# Minibinder contacts with a PsbP C-terminal domain-containing protein

A lone tryptophan sits among basic and hydrophobic side chains at this site on a PsbP C-terminal domain-containing protein from Planctomycetota. The binder is a helical miniprotein of 66 residues. Every structure and effect on binding described here comes from computation, not experiment.

Target sequence: MIARLLLVVALGAVTSSTRADEAATRAIEVAEGALVFDAPADWESVTPANRIIEHEIAVPAPSGSDAGPARLTVMAAGGSVDANLARWVGQFQGTEGGADRQSAKVEKQQSGGMEITLIDVAGTYLESLRGPFGPKTPRPDYRLVGAIVETKGEGNYFFKLIGPAATVEPAVERFQAMVPTLRKSGE

Starting binder: MKEKLTPEEREEAIKFLDELSERLKKGDDEALQILMNIFEQGYEAEEKIEELADRGALEVWEEIVK

Each variant mutates the current lead, meaning the best binder so far, and is compared with it.

## The loop around target Arg130

The predicted effect of Glu3Arg with Glu44Ala on binding is negative. Binder Glu3 forms a salt bridge with target Arg130, while binder Glu44 only grazes target Leu129. The variant cannot be placed reliably on the target. Repulsion between the arginines is plausible, but neither mutation is tested alone.

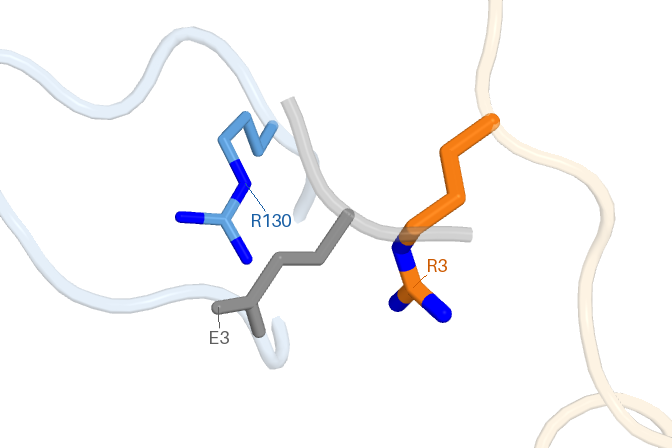
Glu3Arg near target Arg130, overlaid on the earlier pose, with the old side chain gray, the new one orange and the target blue. Only one of the repeated predictions is pictured each time, with dashes for its possible hydrogen bonds; the discussion ignores those that don't recur across predictions.

## Helix 2 and the supporting helices

Predicted status of Met36Leu, Phe39Leu and Leu58Val: affinity roughly retained from the current lead, which stays in place. Binder Leu39 keeps the contacts with target Asn50 and Ile52. Binder position 36 loses target Phe158, position 58 loses target Ile52, and binder Trp61 loses target Ala77. This patch appears to tolerate some hydrophobic substitution.

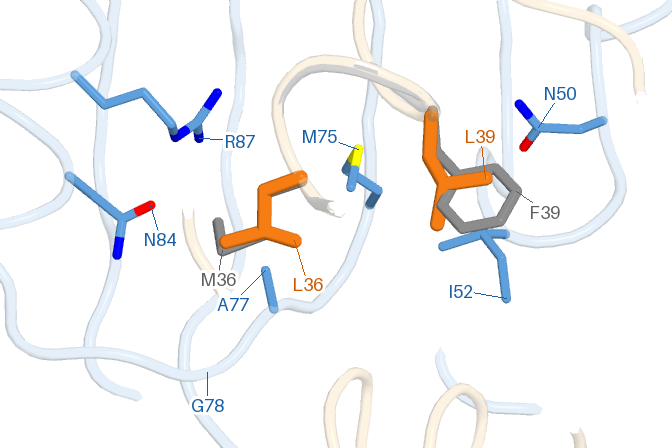
Met36Leu and Phe39Leu among target Asn50, Ile52, Met75, Ala77 and Arg87.

The Glu40Ser and Glu44Gln variant is modelled to bind far less strongly than the current lead. Binder Glu40 forms salt bridges with target Arg87 and Lys160 and hydrogen bonds with target Trp88 and Gln91. Serine has neither the charge nor the reach for that network, and no dependable binding arrangement emerges. Losing Glu40 is the likelier cause, though both mutations may contribute.

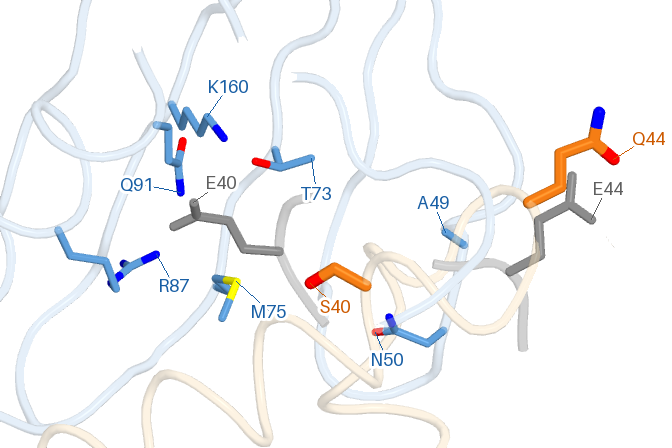
Glu40Ser and Glu44Gln overlaid on the earlier pose, near target Met75, Arg87, Gln91 and Lys160.

If the binder undergoes Ile14Asp and Gln41Asn, its complex is predicted to form much more readily. Binder Gln41 hydrogen bonds to the backbone of target Ser128, whereas the shorter Asn41 merely brushes target Arg71, Tyr125, Ser128 and Lys160. Binder Tyr43 trades target Pro132 for Leu129, and position 14 has no persistent contact before or after. These changes do not explain so large a gain. Both mutations carry forward.

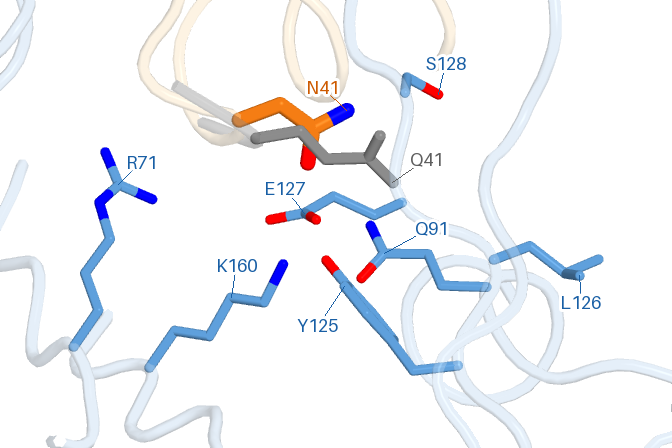
Gln41Asn beside target Arg71, Tyr125, Ser128 and Lys160.

## Helices 3 and 4

The Glu62Lys variant is expected to show much weaker binding than the current lead and is dropped. Neither side chain at this helix 4 position holds a target contact. Elsewhere, binder Glu3 gains packing against target Arg130, and binder Leu58 against target Ile52, which leaves the loss unexplained.

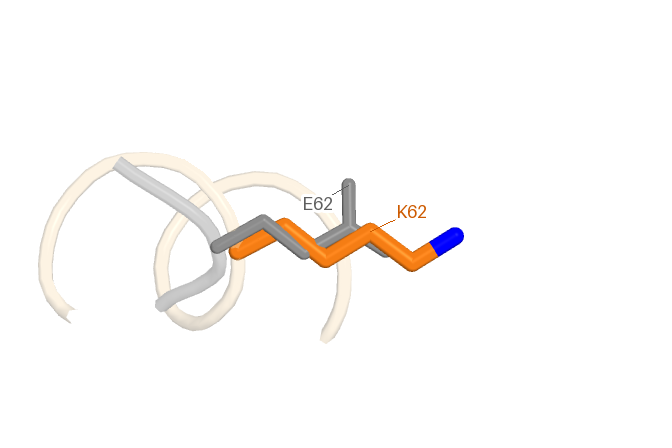
Glu62Lys, with no target residue near enough to draw.

The computed effect of Lys48Tyr on binding is positive. On binder helix 3, Lys48 only skims target Arg130, a like charge. Tyr48 instead lies against target Gly131, Pro132 and Phe133, and an aromatic ring probably suits this nonpolar stretch better. Binder Phe39 also gains target Met75 and binder Glu40 gains target Phe158, while helix 4 loses contacts with target Ala77. Tyr48 joins the current lead.

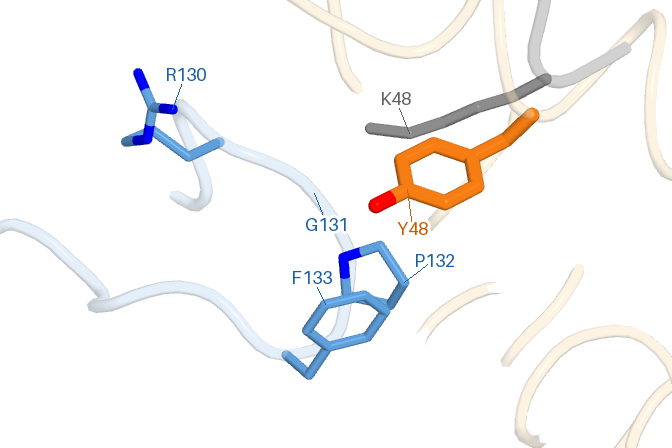
Lys48Tyr beside target Arg130, Gly131, Pro132 and Phe133.

## The end of helix 2 and outlying positions

Predicted status of Lys2Glu, Phe39Val and Asn41Phe: affinity diminished versus the current lead. Binder Val39 keeps its predecessor's partners, and position 2 stays out of steady contact. Binder Phe41 adds packing against target Gln91, Tyr125, Glu127 and Ser128, but losses elsewhere include the salt bridge from binder Glu3 to target Arg130. Added packing does not guarantee a better design, and no single mutation can be blamed.

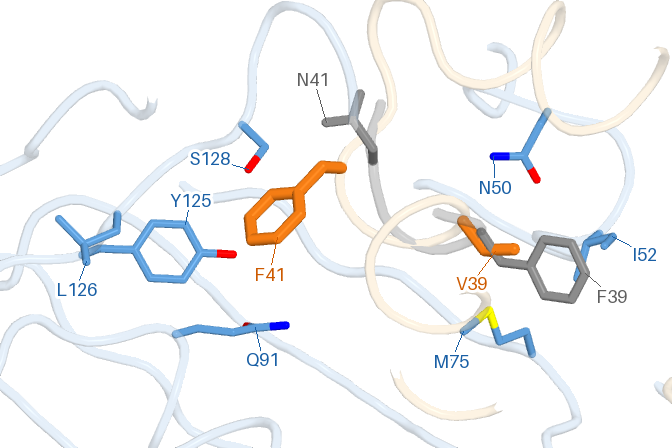
Asn41Phe and Phe39Val among target Ile52, Met75, Gln91, Tyr125 and Ser128.

Glu62Lys, now made with Tyr48 present, is modelled to bind about as strongly as the current lead and is not kept. Position 62 again has no lasting contact, and binder Tyr48 loses target Phe133. The same mutation can thus fare differently in another background, here for no evident reason.

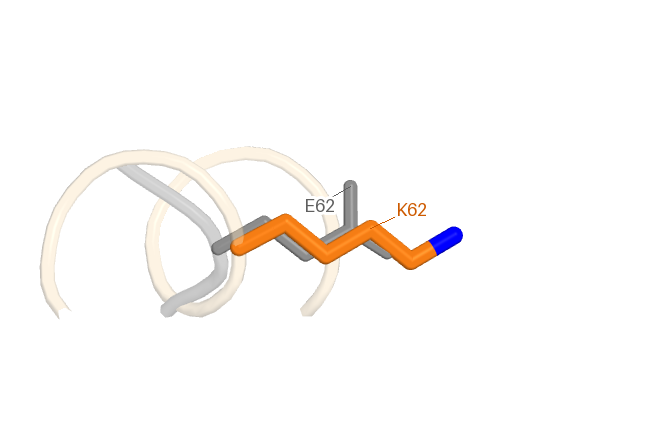
Glu62Lys, too far from the target for any of its residues to appear.

If the binder undergoes Phe39Glu, its complex is expected to form far less readily. Binder Phe39 rests on target Ile52 and Met75, and its backbone hydrogen bonds to target Asn50. With glutamate, the binder's placement becomes uncertain, probably because burying a charge against hydrophobic side chains is costly.

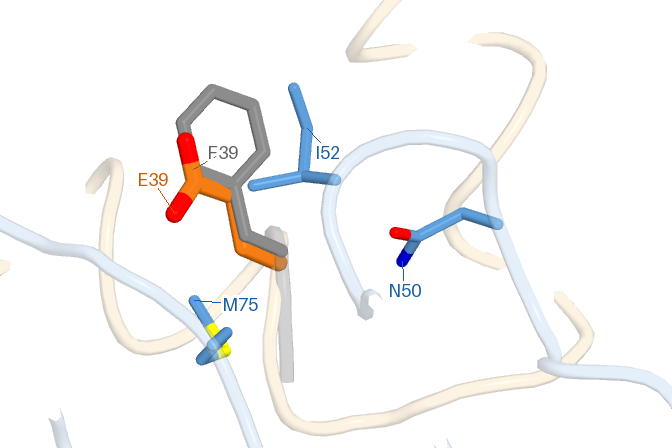
Phe39Glu beside target Asn50, Ile52 and Met75.

## The face toward target Arg87 and Met75

The Asn37Asp, Glu51Ile and Glu62Lys variant is predicted to show stronger binding than the current lead. Binder Asn37 hydrogen bonds to target Arg87 and Gln91. Aspartate, similar in shape but charged, keeps the bond to the glutamine and forms a salt bridge with the arginine. This is the likeliest source of the gain, since binder positions 51 and 62 have no steady partners, but it is not isolated. All three mutations carry forward.

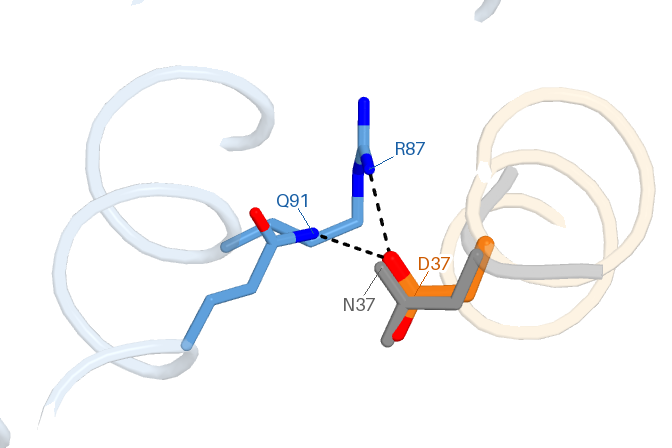
Asn37Asp facing target Arg87 and Gln91.

The modelled effect of Met36Ile, Phe39Val and Trp61Val on binding is strongly negative. Binder Trp61 spans target Ile52, Met75, Ala76 and Gly78, whereas valine reaches only target Ala77. Binder Ile36 loses target Phe158, and binder Val39 keeps the existing contacts. Reduced hydrophobic bulk may be responsible, as may three beta-branched residues, which tend to suit helices less well.

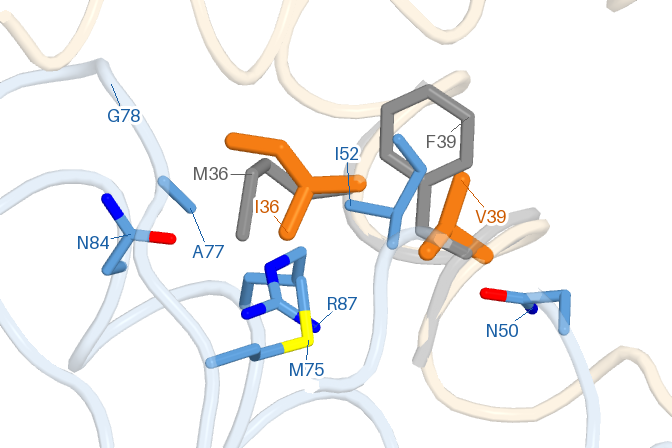
Met36Ile and Phe39Val among target Ile52, Met75, Ala77, Gly78 and Arg87.

## The binder's C terminus

Computed status of Lys66His: affinity about level with the current lead, which keeps its lysine. Although binder Lys66 pairs with target Glu154 in the starting design, neither side chain has a persistent contact now, consistent with the neutral result.

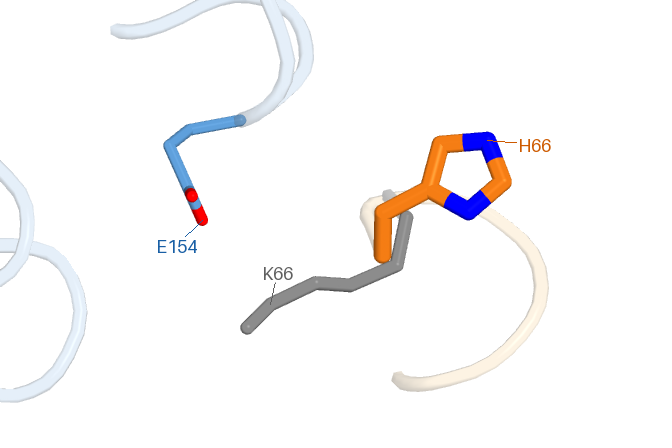
Lys66His near target Glu154.

## Helix 2 and the adjoining loops

The Phe39Tyr variant is predicted to bind less strongly than the current lead. Binder Tyr39 keeps the backbone hydrogen bond to target Asn50 and the packing against target Ile52, but loses target Met75. Binder Gln33 also loses its hydrogen bond to the backbone of target Gly78. The added hydroxyl seems a poor match for this nonpolar patch.

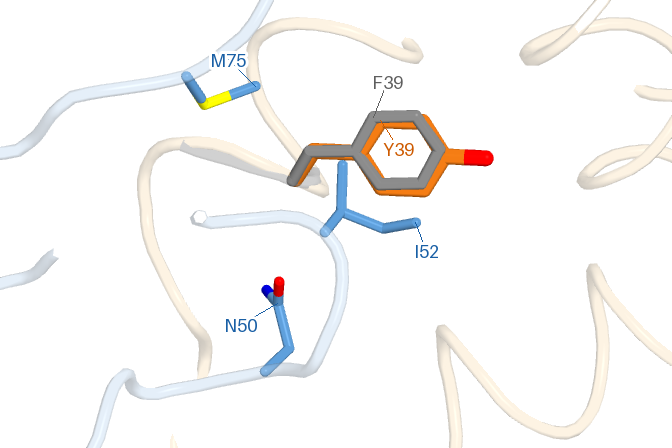
Phe39Tyr beside target Asn50, Ile52 and Met75.

If the binder undergoes Gln33Asn, Glu40Ala and Tyr48Arg, its complex is predicted to form far less readily. The mutations shorten a side chain that hydrogen bonds to target Gly78 and Arg87, remove the central carboxylate, and replace the ring lying on target Gly131 and Pro132. No reliable arrangement results. This echoes the earlier variant lacking binder Glu40, though again other mutations come with it.

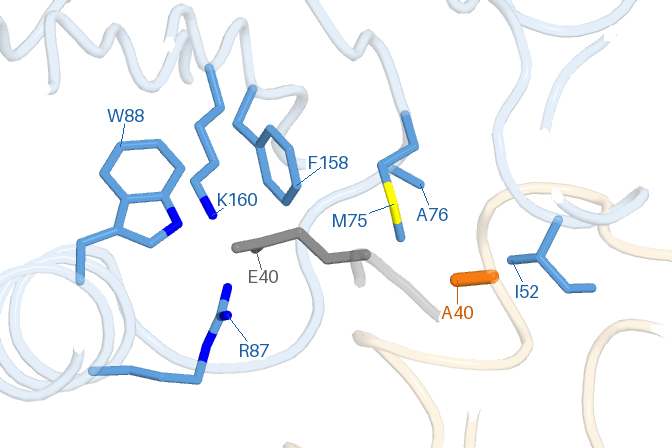
Glu40Ala overlaid on the earlier pose, near target Arg87, Trp88, Phe158 and Lys160.

The Asp37Tyr, Tyr43Thr and Glu44Tyr variant is expected to show binding on par with the current lead and is not adopted. Binder Tyr37 gives up the salt bridge to target Arg87 but hydrogen bonds to target Ser128 and Lys136. Binder Thr43 retains only target Leu129. Binder Tyr44 exchanges a salt bridge with target Arg130 for packing and a hydrogen bond. Gains and losses plausibly cancel.

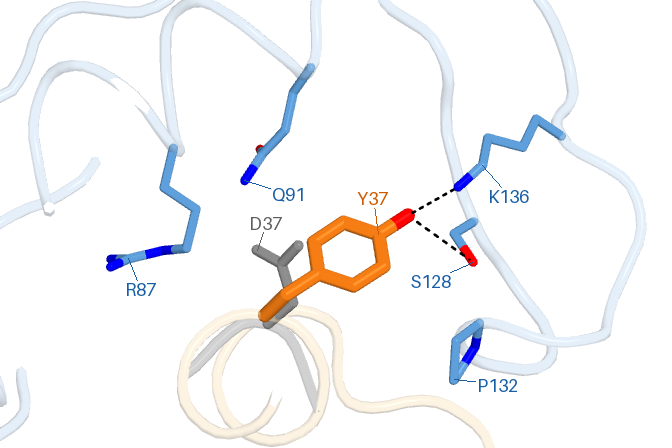
Asp37Tyr among target Arg87, Gln91, Ser128, Pro132 and Lys136.

## The whole interface

The best design carries Ile14Asp, Asn37Asp, Gln41Asn, Lys48Tyr, Glu51Ile and Glu62Lys, and its predicted binding is far better than that of the starting binder.

Final binder: MKEKLTPEEREEADKFLDELSERLKKGDDEALQILMDIFENGYEAEEYIEILADRGALEVWKEIVK

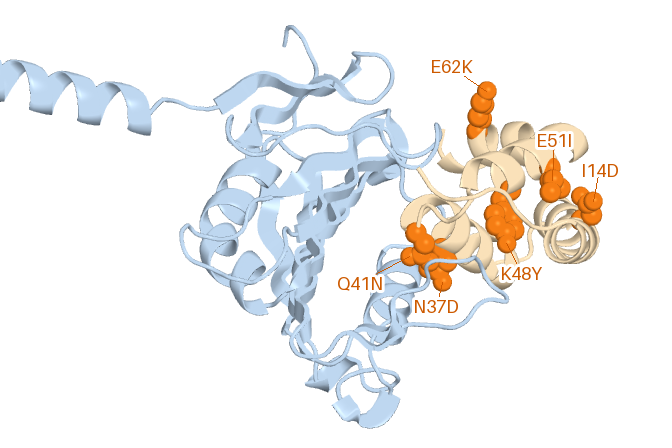
The final complex, with the target pale blue, the binder pale orange and the mutated side chains as orange spheres.

The predictions favor an acidic center on binder helix 2, with Glu40 reaching target Arg87, Trp88, Gln91 and Lys160, supported by binder Asp37 and Gln33. Beside it, they favor hydrophobic side chains at binder positions 36, 39 and 61, covering target Ile52, Met75 and their neighbors. Methionine, phenylalanine and tryptophan serve here, and leucine appears tolerated at the first two. Tyrosine at binder position 48 suits the loop around target Pro132, and the small, polar binder Asn41 is favored, though never tested alone.

The clearest thing to avoid is a charge or hydroxyl at binder position 39. Combined mutations also argue against removing binder Glu40, shrinking binder Trp61 or placing arginine near target Arg130.